# Substitutions at a nanobody interface with a cupin protein

The starting design was a 118-residue nanobody (VHH), modelled against a cupin type-2 domain-containing protein from Aurantimonadaceae. Its CDR3 reached the target's strands, while its framework lay along neighbouring loops.

Target sequence: MKATLADLKSRLPLPATAEWPEGRFHVEALAHGTMSLQLFAPRGEDRRAPHSQDVLYIVISGRSGFLHEGERTEAKVGDALFVSAGETHRFEDVSDDFATWVIFWGPEGGEAESPNPSVFAAIDA

Starting design: QVQLVETGGGLVQPGGSLKLSCAASGSTIVFILMGWYRQAPGKQRELVATMTSDGGIKSEDSVKGRFTISRDNAKNTVYLQMNSLKPEDTAVYYCNAIRDRHFSPGYWGQGTQVTVSS

Backbone model:
Amino acid sequence: MKATLADLKSRLPLPATAEWPEGRFHVEALAHGTMSLQLFAPRGEDRRAPHSQDVLYIVISGRSGFLHEGERTEAKVGDALFVSAGETHRFEDVSDDFATWVIFWGPEGGEAESPNPSVFAAIDA
Amino acid sequence: QVQLVETGGGLVQPGGSLKLSCAASGSTIVFILMGWYRQAPGKQRELVATMTSDGGIKSEDSVKGRFTISRDNAKNTVYLQMNSLKPEDTAVYYCNAIRDRHFSPGYWGQGTQVTVSS
């Protein structure tokens, strides 16, 4: 199964809805089980709510500010941004060409936390 | 449309307790995820705790052992029991309910003020 960036970009923006009166700047590329891959190319204000699944962003063009649980960082091509289910975040001050892959996966409420890394170090010793 | 109403905020001294309540109306579905968020003056809204419909809990480290989230799915209501309150817990507390998995504008309440000072 293959999705192409050019095809998905040509479909954006999708038609407006009552919830998204300026149009929808996201489209699902493919999905399997709990995982879905979407293209997100926000223009203007990112008004999205927190997600019920864990999410990974992989920036594919442009640049943006990224606010995540009160901390602001910069996002640029090649960056990977992880957000746990329920955490607040948004892209802001997006460049005109900003686009990111968005991967959602896992159970509602997110994956269980990993063990403390020092446990693995003790075992190896 | 879904409406969320937070109650239970107030003024309390350090070490005190409050119980917040948030009822969702306008929907008969059980929300898969409900949660509490807070916004201190001059700060952004941040996660405090979430609970899935089947009882999964996630809490921010700064409130673990002090705050307890619970739900009544039959009433579409989420609660936050807040114990051992500190001045840094002063904020407007909001609840959120997630109906759609992806790309939703979300459902936020109007918030309830919690102030912890002597």

Residues are numbered sequentially along each chain, not by an antibody scheme. In CDR3, F103 sat in a pocket formed by target H26, Q38, F40, R48, V102 and F104, and R101 made a salt bridge with target E108. Framework residues Y37 and W108 rested on target P50, and the nanobody's Q44–L47 segment met the target around E69 and T88.

All structures and outcomes were computed, so changes in binding are predictions rather than laboratory measurements. Each mutant was built on and compared with the working design, the best obtained up to that point.

## The target loop around P50 and S52

The mutant combining L33→F, K58→F and I98→V was expected to be a weaker binder than the starting design and was set aside. In CDR1, F33 kept contact with target S52 and added target G86. However, F58 in CDR2 lost the lysine's hydrogen bond to the target A85 backbone, and the shorter V98 in CDR3 only grazed the loop where isoleucine had packed against target P50 and H51. Either loss may have contributed.

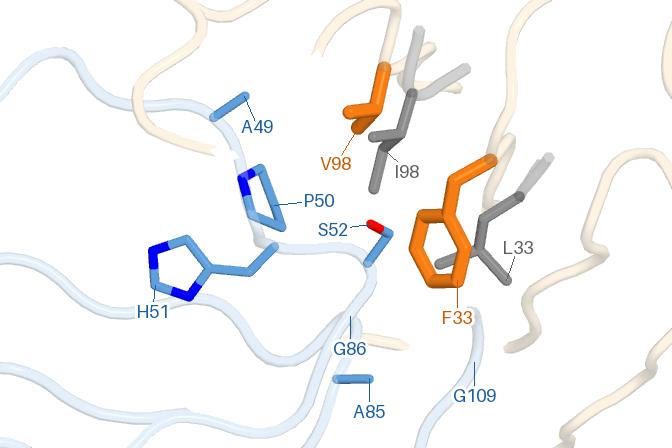
L33→F and I98→V near target P50, H51, S52 and G86, with old side chains in gray, new ones in orange and target residues in blue. Dashes in these pictures mark polar contacts in a single prediction; a bond that most other predictions lack is treated as absent in the text.

D100→G, in CDR3, gave a predicted stronger binder, which became the working design. The aspartate had lain close to the like-charged target E19, whereas glycine made a backbone hydrogen bond to target S52. Relief of repulsion and greater backbone freedom plausibly helped. Nanobody K58 also gained a hydrogen bond to the target G109 backbone, although H102 and F103 in CDR3 lost hydrogen bonds.

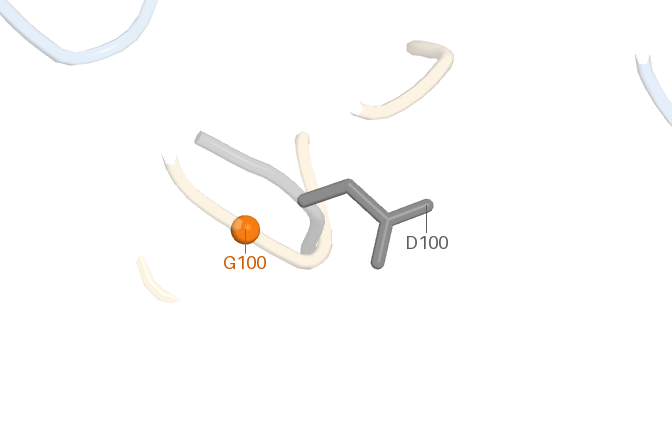
D100→G, with no target residue near enough to be drawn.

## The target pocket around F40

F103→Y was expected to make the nanobody a weaker binder and was not kept. Tyrosine stayed in the pocket and hydrogen-bonded to target Q38 and, through its backbone, to target W20, but no longer packed against target H51 or V102. Nanobody H102 regained hydrogen bonds while other contacts lapsed. The added polar interactions apparently did not compensate for the altered packing.

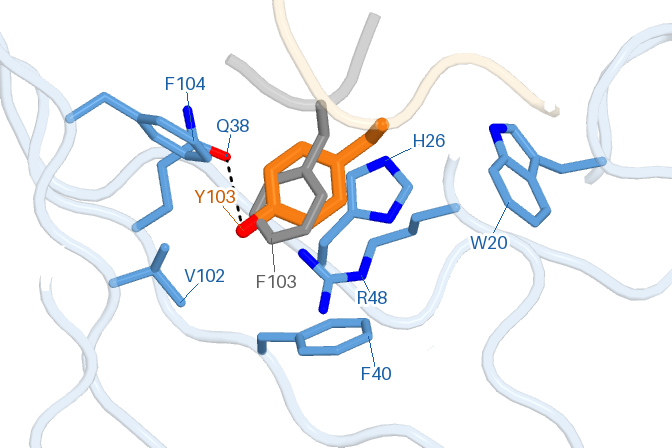
F103→Y among target W20, H26, Q38, F40, V102 and F104.

A weaker binder was also predicted for F103→H, so phenylalanine remained. Histidine hydrogen-bonded to target Q38 but gave up packing against target R48, H51 and V102, and the backbone bond from G100 to target S52 disappeared. As with tyrosine, the result suggested that nonpolar filling of this pocket mattered more than a hydrogen bond within it.

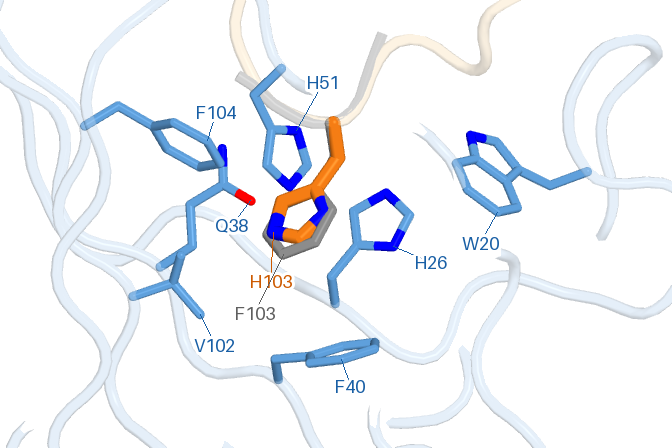
F103→H with target H26, Q38, F40, H51 and F104.

## CDR contacts around the pocket and the target E108 loop

K58→R, in CDR2, left the expected binding strength about the same and was not adopted. Lysine had hydrogen-bonded to the backbone of target A85 and G109, whereas arginine merely brushed target S84. These bonds therefore seemed dispensable, at least when the positive charge was preserved.

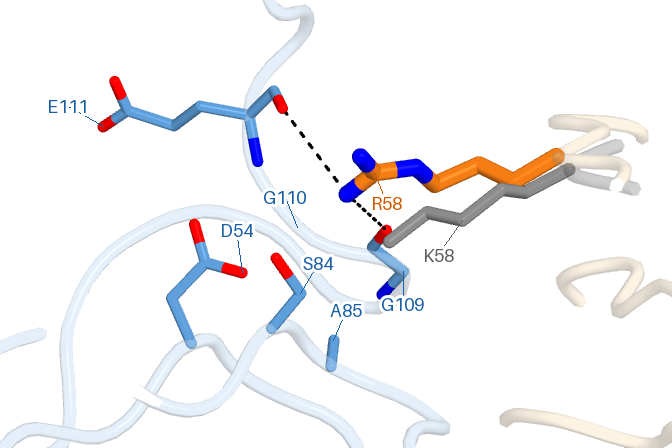
K58→R beside target S84, A85 and G109.

Together, the CDR3 substitutions R99→K and H102→G were expected to yield a stronger binder, and both were carried forward. R99 had made only marginal contact with target E19, and K99 had no stable partner. H102 had packed against target S36 and F104, with a backbone hydrogen bond to target H51; G102 instead made one to target Q53. Glycine may have eased the turn beside nanobody F103, but the contacts did not clearly explain the gain, and neither substitution was tested alone.

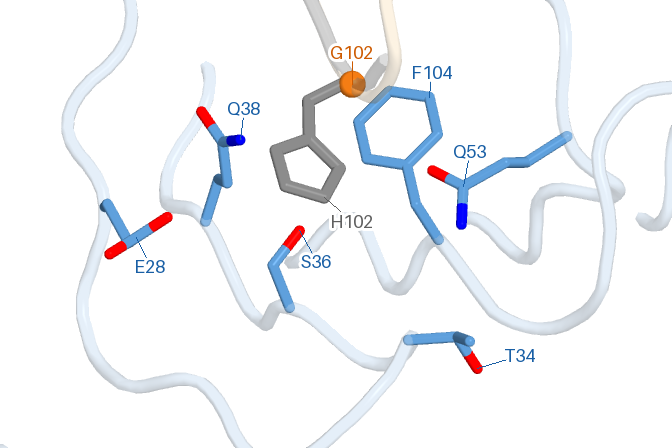
H102→G near target S36, Q38, Q53 and F104.

The mutant with I32→V in CDR1 and T52→S and G56→R in CDR2 was predicted to be a stronger binder and became the working design. Nanobody V32 and S52 both stayed against target E108, although valine lost isoleucine's contact with target S52. R56 reached target P107, where glycine had offered no side chain, and R101 gained contact with target T34. Broader coverage of the target's P107–E108 loop may have helped, but the credit belonged to the group.

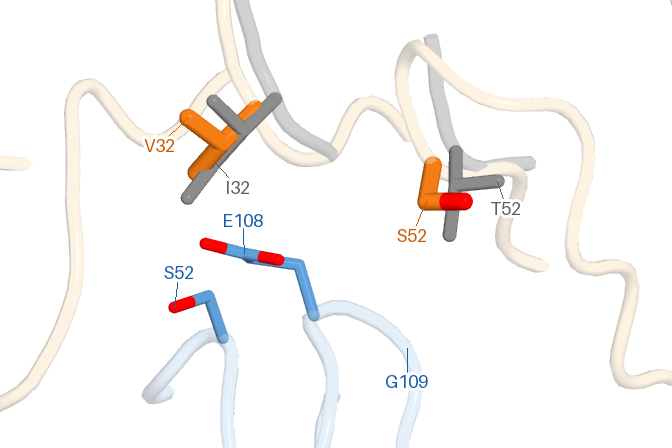
I32→V and T52→S alongside target S52, E108 and G109.

With I98→V and G102→L, the nanobody was expected to be a comparable binder, and the working design stood. Valine kept contact with target S52 but lost target P50 and H51. Leucine added packing against target S36 and F104 and a backbone hydrogen bond to target H51. Gains in one part of CDR3 may have offset losses in another.

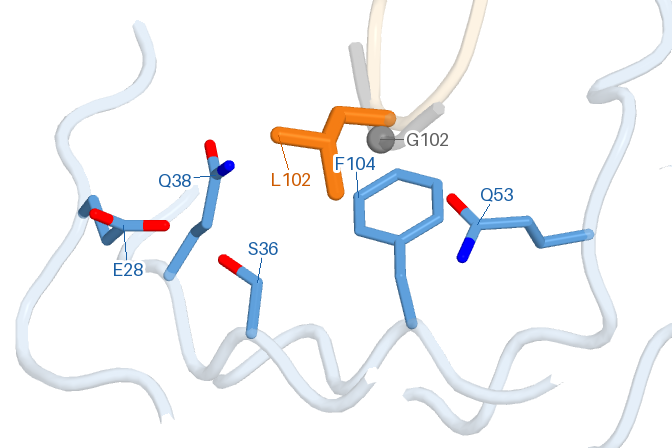
G102→L with target S36, Q38, Q53 and F104.

Combining L33→S, R101→T and F103→L produced what was expected to be a far weaker binder, which was discarded. T101 had no lasting target contact, forfeiting arginine's packing and its salt bridge with target E108. The smaller L103 no longer reached target F40, H51 or V102. New hydrogen bonds from nanobody S33 and S53 to target E108 seemed a poor exchange for a charge pair and a well-filled pocket.

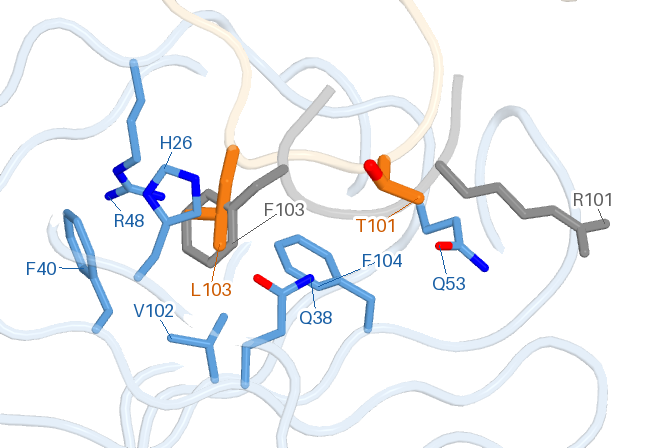
F103→L and R101→T among target H26, F40, R48, Q53 and F104.

S104→G, in CDR3, made no appreciable difference to predicted binding and was not retained. Serine had only skimmed target W20, and glycine made no persistent contact, consistent with a side chain that contributed little.

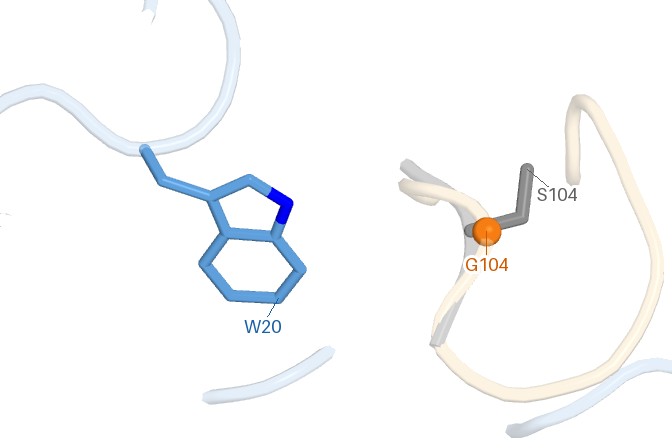
S104→G next to target W20.

The CDR2 substitution S52→H was expected to give a weaker binder, so serine stayed. Histidine still lay against target E108, but nanobody R56 lost its contact with target P107. The bulkier ring may have disturbed the way CDR2 settled onto this loop.

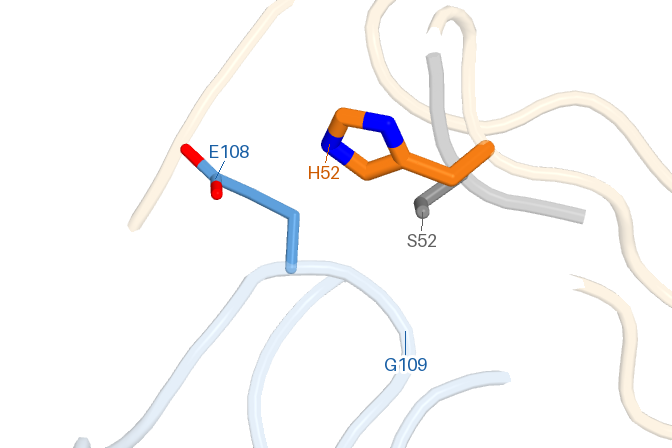
Nanobody S52→H beside target E108 and G109.

For S52→N, R56→N and G102→R together, the prediction was a binder of similar strength, and none was carried forward. N52 added a hydrogen bond to the target E108 backbone, while R102 formed a salt bridge with target E28 and packed against target S36 and F104. Against this, N56 lost target P107 and R101 lost target T34. The new polar contacts brought no net benefit in this combination.

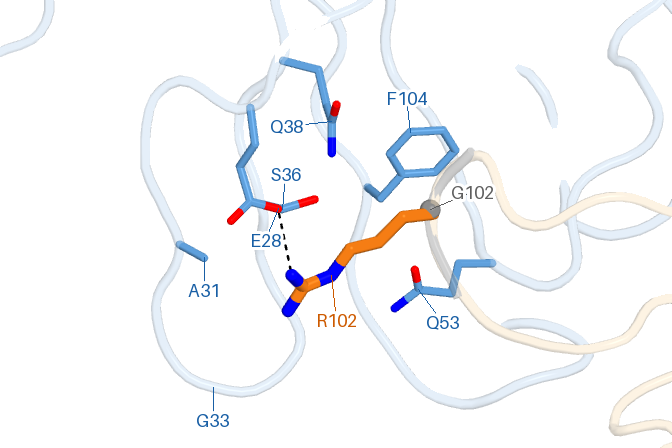
G102→R near target E28, S36, Q53 and F104.

The mutant carrying L33→N, K58→R and F103→M was expected to be a weaker binder and was dropped. N33 hydrogen-bonded to target E108, and R58 formed a salt bridge with target E87. Methionine kept the pocket contacts except target H51, while V32 lost target E108 and R101 lost target T34. A flexible chain may have filled the pocket less well than a flat ring, although the accompanying substitutions left the cause uncertain.

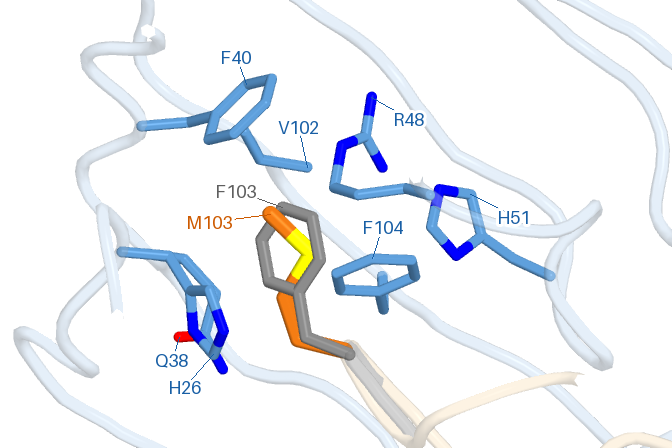
F103→M among target H26, F40, H51, V102 and F104.

V32→L, G100→E and G102→H jointly left the nanobody about as strong a predicted binder as before, and the working design was unchanged. L32 preserved contact with target E108. E100 lost glycine's backbone bond to target S52, whereas H102 packed against target S36 and F104 and hydrogen-bonded to target Q38 and H51. An acidic residue at nanobody position 100 was thus tolerated here, perhaps because other contacts compensated.

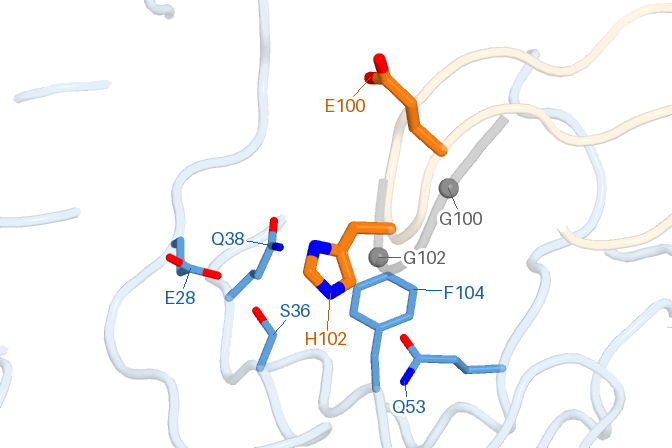
G102→H and G100→E with target S36, Q38, Q53 and F104.

Pairing R101→V with F103→L was expected to give a weaker binder, and neither was kept. Valine still touched target Q53 and E108 but could not form the salt bridge. Leucine retained only target H26, Q38 and F104 in the pocket. Hydrophobic contact alone appeared insufficient to replace the charge and the aromatic ring, though their separate costs were unresolved.

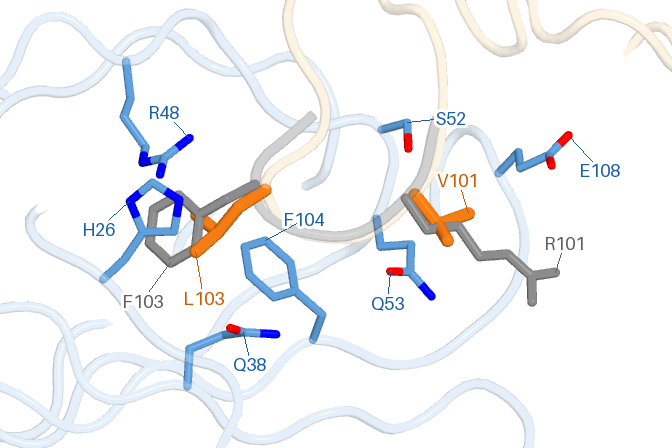
F103→L and R101→V near target H26, Q38, Q53, F104 and E108.

The combination of L33→Q, G102→T and F103→N was predicted to be a much weaker binder and was rejected. T102 and N103 both hydrogen-bonded to target Q38, but asparagine's packing shrank to target H26 alone. Q33 made only glancing contacts, I98 lost target P50, and G100 lost its bond to target S52. A small polar residue in the pocket was a likely contributor, in line with the other replacements of nanobody F103.

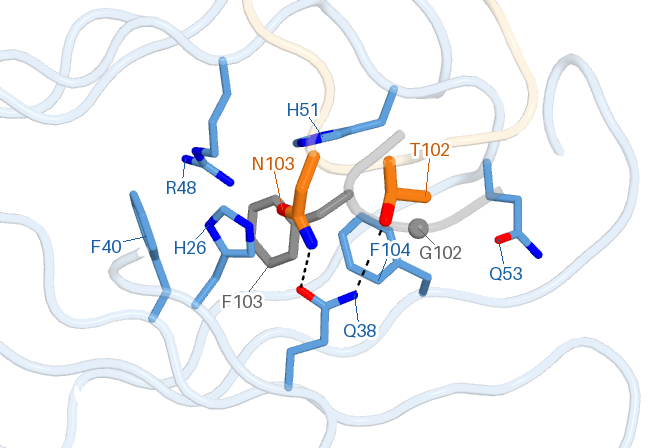
F103→N and G102→T among target H26, Q38, F40, Q53 and F104.

In CDR1, V32→Y with L33→S was expected to produce a weaker binder, and the pair was not adopted. Tyrosine found no stable partner, and serine barely reached target S52 and E108. Nanobody S53 gained hydrogen bonds to target E108, but R101 lost its salt bridge and packing there. This suggested that CDR1 helped to maintain that charge pair indirectly.

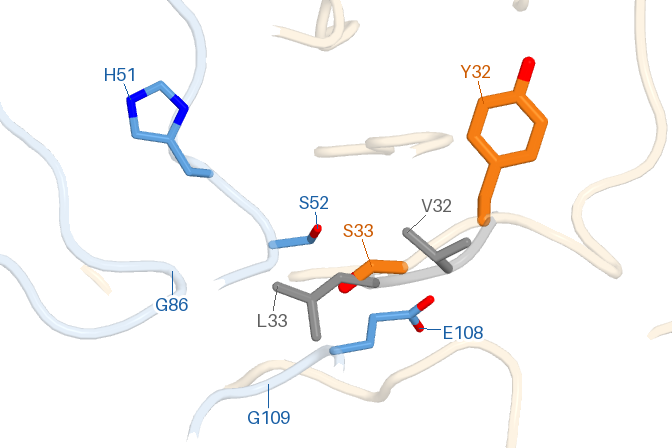
L33→S and V32→Y beside target H51, S52, G86 and E108.

## The interface as a whole

The best design carried I32→V, T52→S, G56→R, R99→K, D100→G and H102→G. It was expected to be a far stronger binder than the starting design, and its interface was predicted with confidence.

Final design: QVQLVETGGGLVQPGGSLKLSCAASGSTIVFVLMGWYRQAPGKQRELVATMSSDGRIKSEDSVKGRFTISRDNAKNTVYLQMNSLKPEDTAVYYCNAIKGRGFSPGYWGQGTQVTVSS

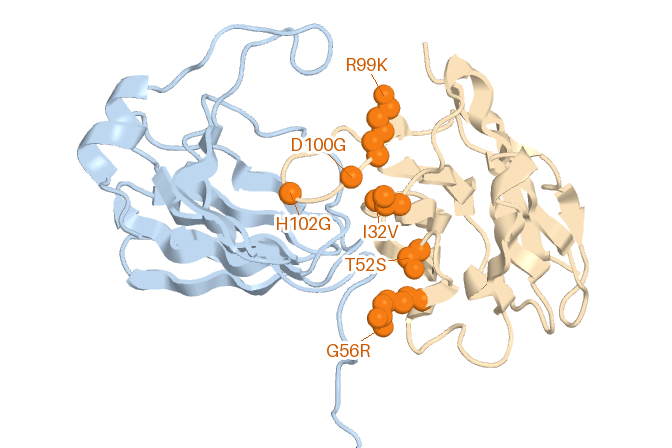
The final complex, with the target in pale blue, the nanobody in pale orange and side chains that differ from the start as orange spheres.

The predictions favored an interface built around nanobody F103 in the partly aromatic target pocket and R101 paired with target E108. Tyrosine and histidine were each unfavorable at position 103, as were all combinations placing leucine, methionine or asparagine there. Support for R101 was less direct, because it was only replaced together with F103. Framework Y37, Q44–L47 and W108 supplied further contacts but were never varied.

Elsewhere on the nanobody, the predictions favored glycine over aspartate at 100, aliphatic residues at 32, 33 and 98, and a compact residue at 52. Arginine at 56 and glycine at 102 belonged to favorable combinations, although 102 accepted larger residues alongside other substitutions, and single changes at 58 and 104 were neutral. The changes to avoid were those that placed a negative charge near target E19, put a bulky ring at nanobody position 52, disrupted the salt bridge to target E108, or traded pocket packing for hydrogen bonds.